Side-chain replacements in a nanobody against an Activator of Hsp90 ATPase homologue domain

The surface covered by the binder was a largely hydrophobic patch of helix, strand and loop residues, with some polar and charged groups among them. It belonged to the target, an Activator of Hsp90 ATPase homologue 1/2-like C-terminal domain-containing protein. The binder was a 118-residue nanobody (VHH). Every structure here was predicted, and every verdict on binding was drawn from those predictions without any measurement.

Target sequence: MTETTYEVNISRYFDAAPELVYRAFTDPEQLAQWFGPLMFVVPIDTVDVDVRPGGHWKLTMVGKDNPEWRAPINATFTEVVENQLIVGYETAESIPGIEDGTQMSLSIEFIPEGDGTRLELRQGPFPEQMREMSELGWSQSFYKLDALLATPPQFRNTPVEDAS

Starting nanobody: EVQLVESGGGLVQPGGSLRLSCAASDYISSMIMIGWYRQAPGKGREFVAAILFFGYIAYADSVKGRFTISRDNSKNTVYLQMNSLRAEDTAVYYCAARPLLDYDRLYWGQGTQVTVSS

Structure prediction before any mutation:
Amino acid sequence: MTETTYEVNISRYFDAAPELVYRAFTDPEQLAQWFGPLMFVVPIDTVDVDVRPGGHWKLTMVGKDNPEWRAPINATFTEVVENQLIVGYETAESIPGIEDGTQMSLSIEFIPEGDGTRLELRQGPFPEQMREMSELGWSQSFYKLDALLATPPQFRNTPVEDAS
Amino acid sequence: EVQLVESGGGLVQPGGSLRLSCAASDYISSMIMIGWYRQAPGKGREFVAAILFFGYIAYADSVKGRFTISRDNSKNTVYLQMNSLRAEDTAVYYCAARPLLDYDRLYWGQGTQVTVSS
């Protein structure tokens, strides 16, 4: 019997040129600023990216106030078209509801739209509940990414101050 | 607001097993973290195990290999299977959760007592 699996599909506009959005996914210092749900941070010393087919995309998300909450990502690129497309996979290990050794793919297209970028993200396969969590997690990450991309270039590696 | 109700605590001999349950009032698939902490007499609350976003699992070093966290989404319940129990595992075990959409707050259950003694 084949278990039903799901795929995350996200279409999102960013008010930044495709090369800027693409760089946010491939530059370690930018990744450390925006990636992950809001209660997680990415220590820069965990980020290791080799942007080429067969290269790696590694980082660890760590609980902001809970250092035992560690979520390492160790993905491999399968296709890279500069400023246009990233395809890769992560091999599942010890993830509830997913058989160990399952390749979970991620595909991101950076499509010019007006003066900005239409990001088309596809990720899976997932059990039903994991798909919903993935969508929510991307939503929180993309909130941080919007803030990063709205920051003038001279301030991009500095946290955005709260307007309190 | 998230309500968390633990059950399954009790008295057990060293080397024994117990399974704790945590029923949640909100979808566990919407949690950035749901899991277990424990507090022994005279000590602070310490992390035991959690299911994080995307289903990543974290364990405290002291319980790795002996405890297993799992979930049943159809019952909206998280479990902690505790094997090879030791006297030092004696504590009140608390379910804890942090919703993705209410990330500023860690919600707690009322706790369930686990006592490991001869």
């Amino acid at each position: 019997m084949t278990e039903t699996t799901y795929e995350v599909n996200i279409s999102r506009y960013f008010d930044a040129a495709p090369e800027l959005v693409y760089r946010a996914f491939t530059d370690p210092e930018q990744l450390a600023q925006w990636f992950g749900p809001l209660m997680f941070v990415v220590p820069i010393d965990t980020v290791d990216v080799d942007v080429r087919p067969g290269g790696h995309w590694k980082l660890t998300m760590v609980g902001k106030d809970n250092p035992e909450w560690r979520a390492p990502i160790n993905a491999t690129f399968t296709e890279v078209v500069e400023n246009q497309l990233i395809v890769g996979y992560e091999t599942a290990e010890s993830i509830p509801g997913i058989e160990d050794g399952t390749q979970m793919s991620l595909s991101i297209e950076f499509i010019p739209e007006g003066d900005g970028t239409r990001l088309e993200l596809r990720q899976g396969p997932f059990p039903e509940q994991m798909r919903e969590m993935s969508e929510l997690g991307w939503s929180q990450s993309f909130y941080k990414l919007d803030a990063l991309l709205a920051t003038p270039p001279q301030f991009r590696n500095t946290p955005v101050e709260d307007a309190s | 607001e998230v309500q968390l109700v633990e059950s399954g605590g009790g008295l057990v001999q060293p080397g024994g097993s117990l399974r704790l349950s945590c029923a949640a009032s909100d979808y566990i698939s919407s949690m950035i973290m749901i899991g277990w902490y424990r507090q022994a007499p005279g000590k602070g609350r310490e992390f035991v195990a959690a299911i994080l976003f995307f289903g990543y699992i974290a364990y405290a070093d002291s319980v790795k290999g002996r405890f297993t966290i799992s979930r049943d989404n159809s019952k909206n319940t998280v479990y902690l299977q505790m094997n090879s129990l030791r006297a030092e595992d004696t504590a009140v075990y608390y379910c804890a959760a942090r919703p993705l959409l209410d990330y500023d707050r860690l919600y707690w259950g009322q706790g369930t007592q686990v006592t490991v003694s001869s």

Residues were numbered sequentially along each chain, without an antibody numbering scheme. Each mutant was made from, and compared with, the running best, which at first was the starting nanobody.

1. Leu52His was predicted to bind worse than the running best. In CDR2, Leu52 had rested against target Trp69 and Arg70. The mutant could not be placed reliably on the target, so its contacts were unknown, but a polar imidazole may have been a poor substitute for leucine beside the indole ring. Leu52 stayed.

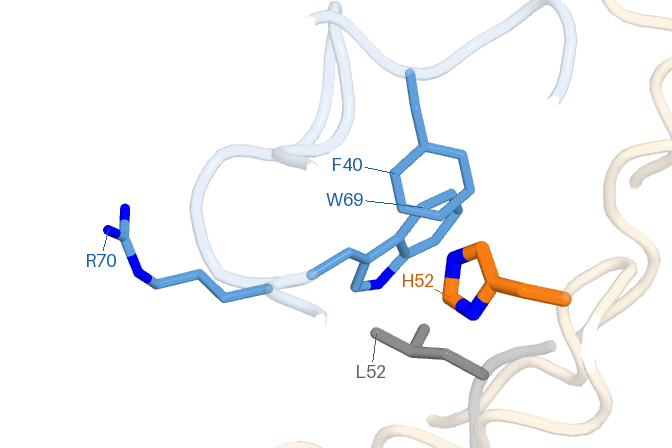
Leu52His is shown with the old side chain in gray, the new one in orange, and target Phe40, Trp69 and Arg70 in blue. Only one of the repeated predictions is pictured each time, with dashes for its possible hydrogen bonds; the text goes by what most predictions agree on, which may be fewer bonds.

2. Leu101Ile left the binder about as potent in predicted binding as before. This CDR3 position traded a glancing contact with target Gln140 for packing against target Leu136, while framework Tyr37 lost its hydrogen bond to target Trp69. Gain and loss may have cancelled, and the replacement was not kept.

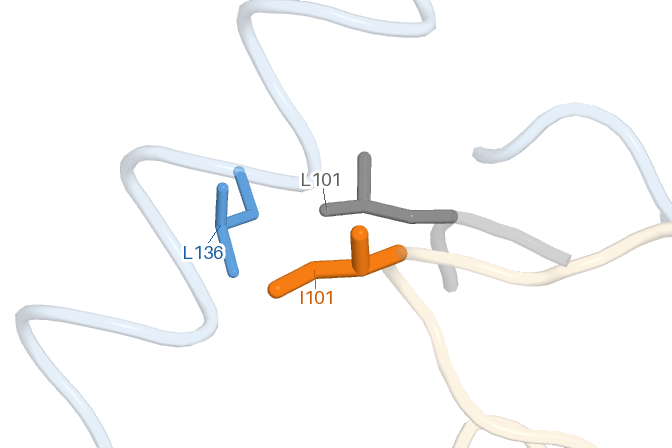
Leu101Ile is shown beside target Leu136.

3. The binder was changed by Ala58Asp + Tyr103Ile, and modelled binding was impaired. Ala58 in CDR2 had grazed target Glu68, and Tyr103 in CDR3 had lain against target Leu38 and Met39. No dependable binding geometry emerged. Repulsion between the new aspartate and the target glutamate was plausible, but neither replacement was tested alone. Both were dropped.

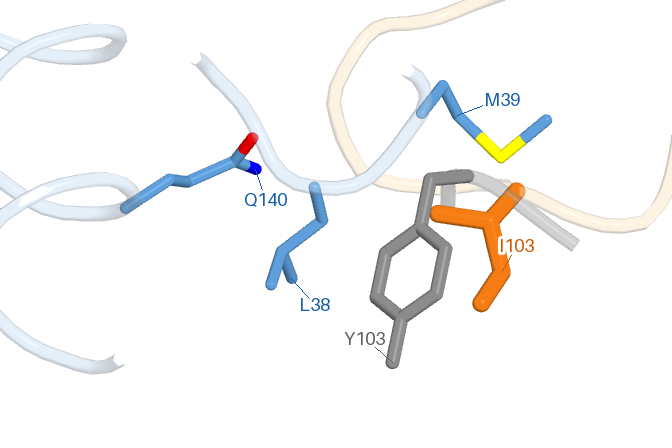
Tyr103Ile is shown with target Leu38, Met39 and Gln140.

4. The Ser29Lys + Phe53Leu mutant was expected to bind less strongly than the running best. Ser29 in CDR1 had contacted target Gln129, while Phe53 in CDR2 had sat among target Pro37, Phe40, Met61, Ala71 and Met133. The mutant's placement was uncertain. Leucine may have underfilled that hydrophobic pocket, although the lysine could also have been responsible. Neither was retained.

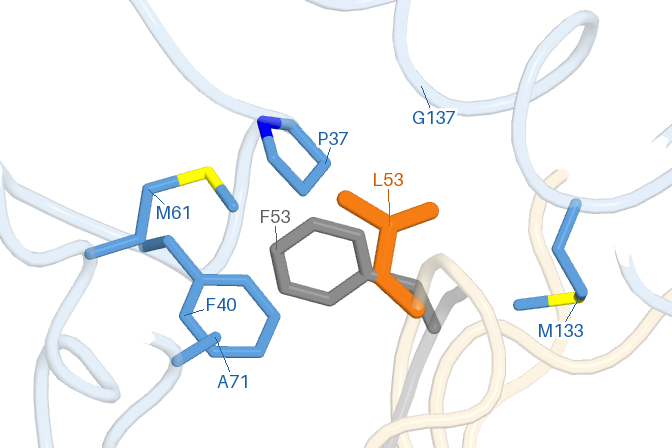
Phe53Leu is shown among target Pro37, Phe40, Met61, Ala71, Met133 and Gly137.

5. Tyr103Pro, set against the running best, came out better in the prediction and was carried forward. The tyrosine's packing on target Leu38 and Met39 gave way to a proline with no consistent contact. Binder Tyr37 also lost its hydrogen bond to target Asn66, and binder Leu100 lost its packing and backbone hydrogen bond with target Gln140. These losses did not explain the gain; proline may have restrained CDR3 in a favorable shape.

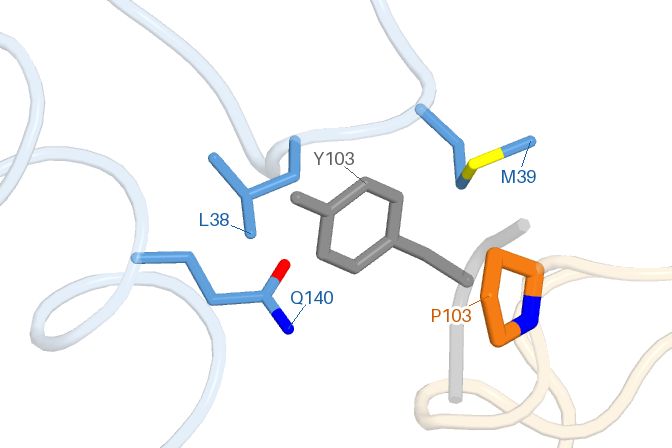
Tyr103Pro is shown with target Leu38, Met39 and Gln140.

6. Leu52Glu rendered the binder far less potent in computed binding and was discarded. Leucine had packed against target Trp69 and Arg70, whereas the glutamate mutant found no convincing position on the target. Despite the nearby arginine, the cost of burying a carboxylate probably outweighed any attraction.

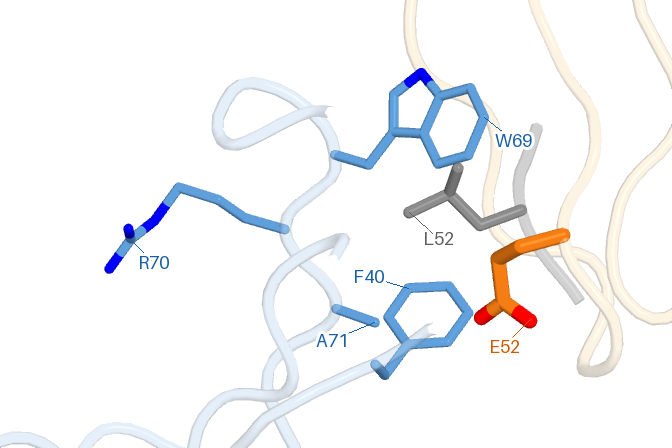
Leu52Glu is shown with target Phe40, Trp69, Arg70 and Ala71.

7. The binder was changed by Phe54Leu, and predicted binding was enhanced. This CDR2 phenylalanine had been touching target Phe126 and Ser134. Leucine kept the serine contact and engaged target Met130 and Met133, suggesting that a smaller aliphatic side chain fitted the methionine-rich helix more closely. It was adopted.

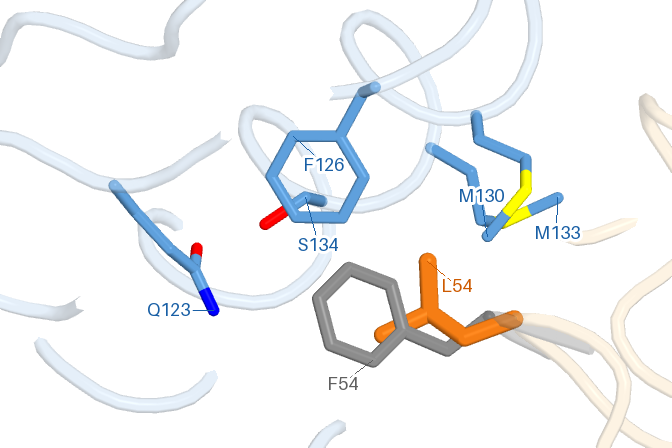
Phe54Leu is shown with target Gln123, Phe126, Met130, Met133 and Ser134.

8. The Ala58Ser mutant was modelled as binding more strongly than the running best, and replaced it. Alanine had only brushed target Glu68, Trp69 and Arg70, whereas serine formed a hydrogen bond to the backbone of Glu68. A small hydroxyl apparently reached this loop without adding charge or much bulk.

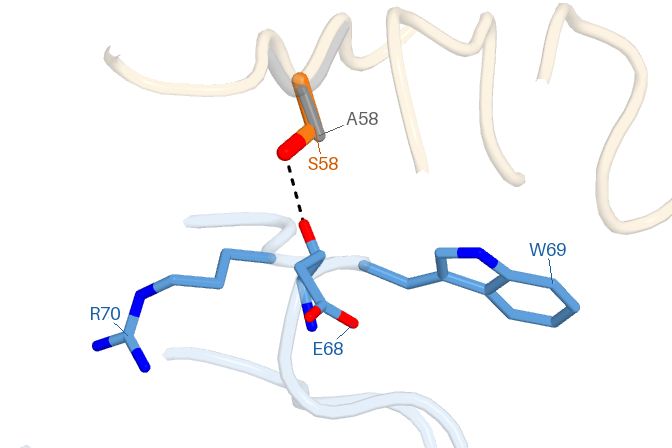
Ala58Ser is shown beside target Glu68, Trp69 and Arg70.

9. Leu100Met was computed to bind better than the running best and was kept. By then, Leu100 in CDR3 contacted target Met133, Leu136 and Gln140 and had regained its backbone hydrogen bond to Gln140. Methionine gave up the glutamine, held the other two and reached target Pro37. Its longer, flexible chain may have suited the nonpolar space between helix and loop.

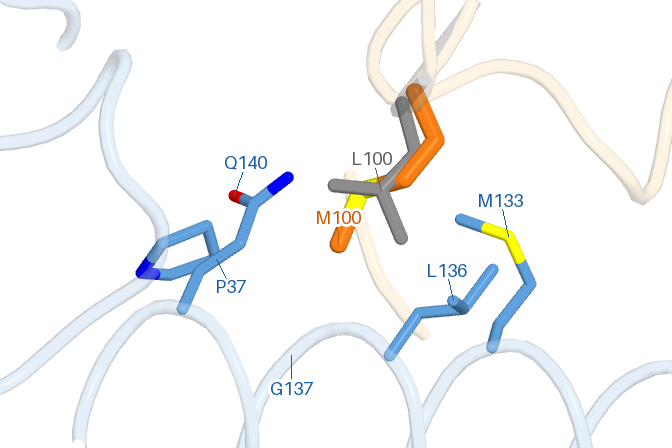
Leu100Met is shown with target Pro37, Met133, Leu136, Gly137 and Gln140.

10. Ile32Asp made the binder neither clearly more nor less potent in predicted binding. Ile32 in CDR1 had covered target Pro37, Met39 and Phe40, of which aspartate retained only Phe40. Binder Ser58 gained a hydrogen bond to the backbone of target Arg70, perhaps offsetting the lost packing. Ile32 remained.

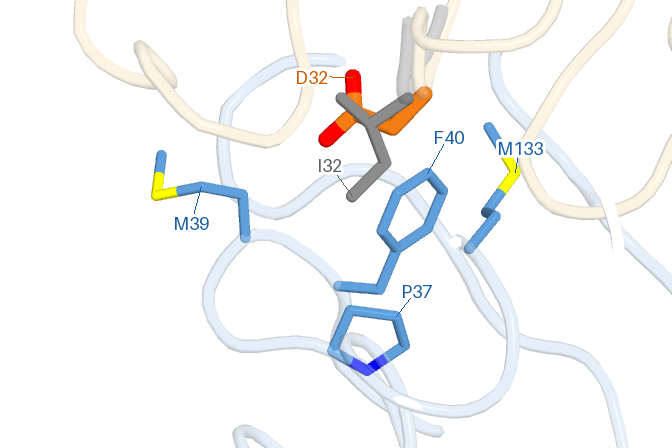
Ile32Asp is shown with target Pro37, Met39, Phe40 and Met133.

11. The binder received Ser29Tyr + Tyr56Gly, and a decline in modelled binding followed. Tyr29 kept the contact with target Gln129 and added a hydrogen bond to the backbone of target Pro96. In CDR2, Tyr56 had packed against target Ala71 and Pro72 and hydrogen-bonded to target Glu90, but glycine scarcely reached Ala71. That loss was the likelier cause, though the pair was never separated. Both were dropped.

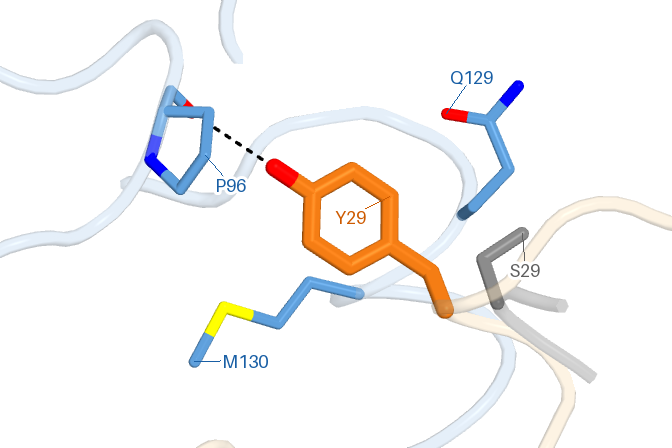
Ser29Tyr is shown with target Pro96, Gln129 and Met130.

12. The Leu52Ile + Leu54Phe mutant was predicted to bind far less strongly than the running best and was set aside. Ile52 kept target Trp69 but exchanged Arg70 for Phe40. Phe54 held only target Ser134, losing Met130 and Met133, and framework Phe47 lost its packing on target Trp69. Undoing mutant 7 probably contributed, while the share due to isoleucine's different branching remained unknown.

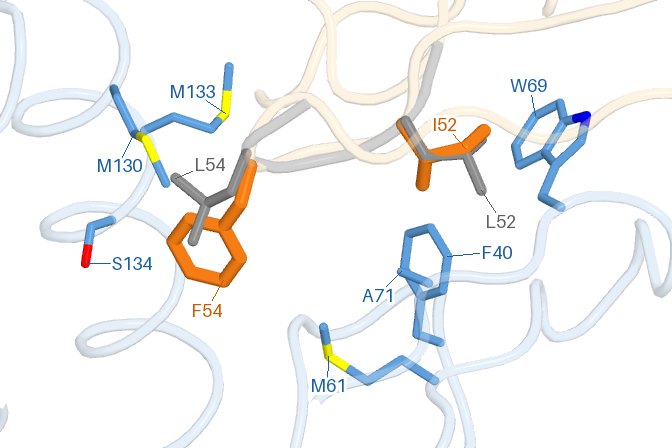
Leu52Ile + Leu54Phe is shown with target Phe40, Met61, Trp69, Ala71, Met130, Met133 and Ser134.

13. Met33Ile fared far worse than the running best in computed binding. Both side chains at this CDR1 position lay against target Trp69, so the contacts did not account for the drop. A stiffer, beta-branched residue may have conformed less well to the indole. Met33 stayed.

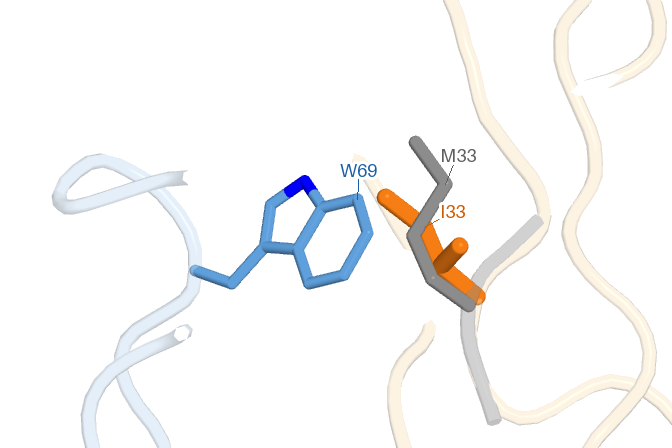
Met33Ile is shown beside target Trp69.

14. Leu106Pro left the binder's expected binding potency about the same and was not adopted. This CDR3 position lost its hold on target Trp69. Binder Phe53 also lost target Met133 and Gly137, and binder Tyr56 its hydrogen bond to target Glu90. In possible compensation, binder Leu52 reached target Phe40, and hydrogen bonds formed from binder Ser58 to the target Arg70 backbone and from the binder Met100 backbone to target Gln140.

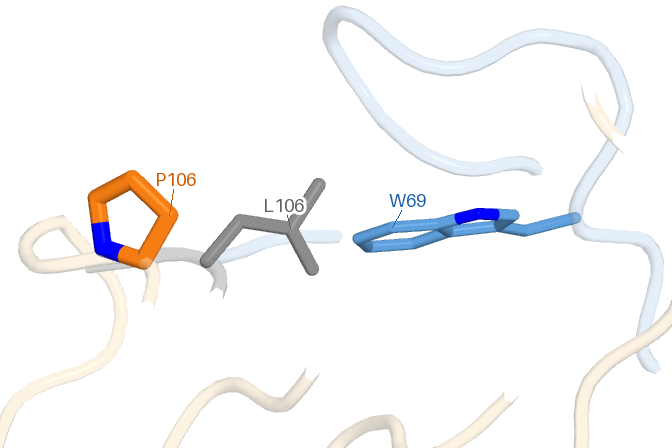
Leu106Pro is shown beside target Trp69.

15. The binder was changed by Ser30Arg + Tyr56Lys, and predicted binding improved, so both were kept. Position 30 in CDR1 only skimmed target Met133, before and after. Lys56 preserved the packing on target Ala71, hydrogen-bonded to the backbone of target Pro72, and formed a salt bridge with target Glu90 in place of tyrosine's hydrogen bond. Charge pairing was a plausible explanation, but no mutant isolated it.

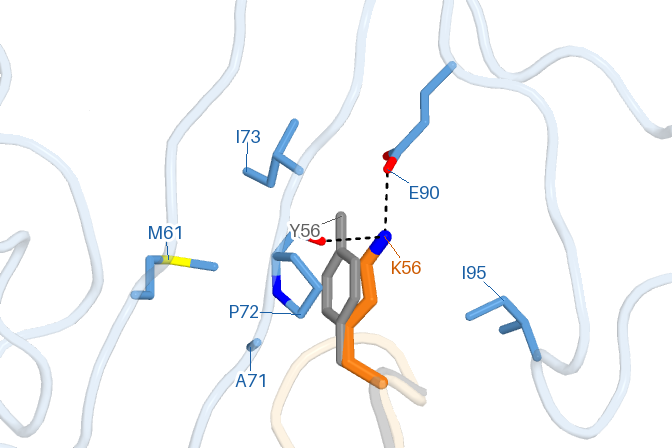
Tyr56Lys is shown with target Met61, Ala71, Pro72, Ile73, Glu90 and Ile95.

The best design overall was mutant 15, carrying Ser30Arg + Phe54Leu + Tyr56Lys + Ala58Ser + Leu100Met + Tyr103Pro. It was predicted to bind far better than the starting nanobody, and its interface was modelled with confidence.

Final nanobody: EVQLVESGGGLVQPGGSLRLSCAASDYISRMIMIGWYRQAPGKGREFVAAILFLGKISYADSVKGRFTISRDNSKNTVYLQMNSLRAEDTAVYYCAARPMLDPDRLYWGQGTQVTVSS

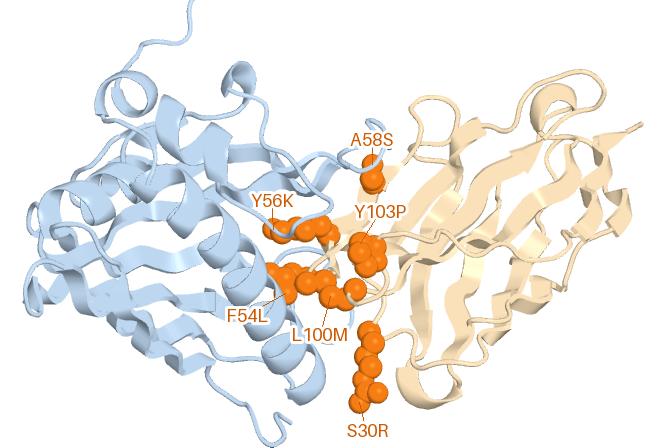
The whole final complex is shown with the target in pale blue, the binder in pale orange, and the side chains that differ from the start as orange spheres.

For this target, the predictions favored a hydrophobic core with closely fitted side chains. Binder Met33 and Leu52, supported by Tyr37, Phe47 and Arg98, surrounded target Trp69. Binder Phe53 occupied the pocket by target Phe40 and Met61, while leucine at 54 and methionine at 100 suited the helix around target Met133. Among polar contacts, they favored a small hydroxyl at binder position 58 for the target Glu68 backbone and, less certainly, lysine at 56 opposite target Glu90. Proline was preferred at binder position 103, whereas positions 32, 101 and 106 each tolerated the one replacement tried.

The predictions argued against histidine or glutamate at binder position 52, isoleucine at 33 and phenylalanine at 54. Paired replacements also gave more tentative warnings against shrinking Phe53, removing the side chain at 56, or placing an acid at 58.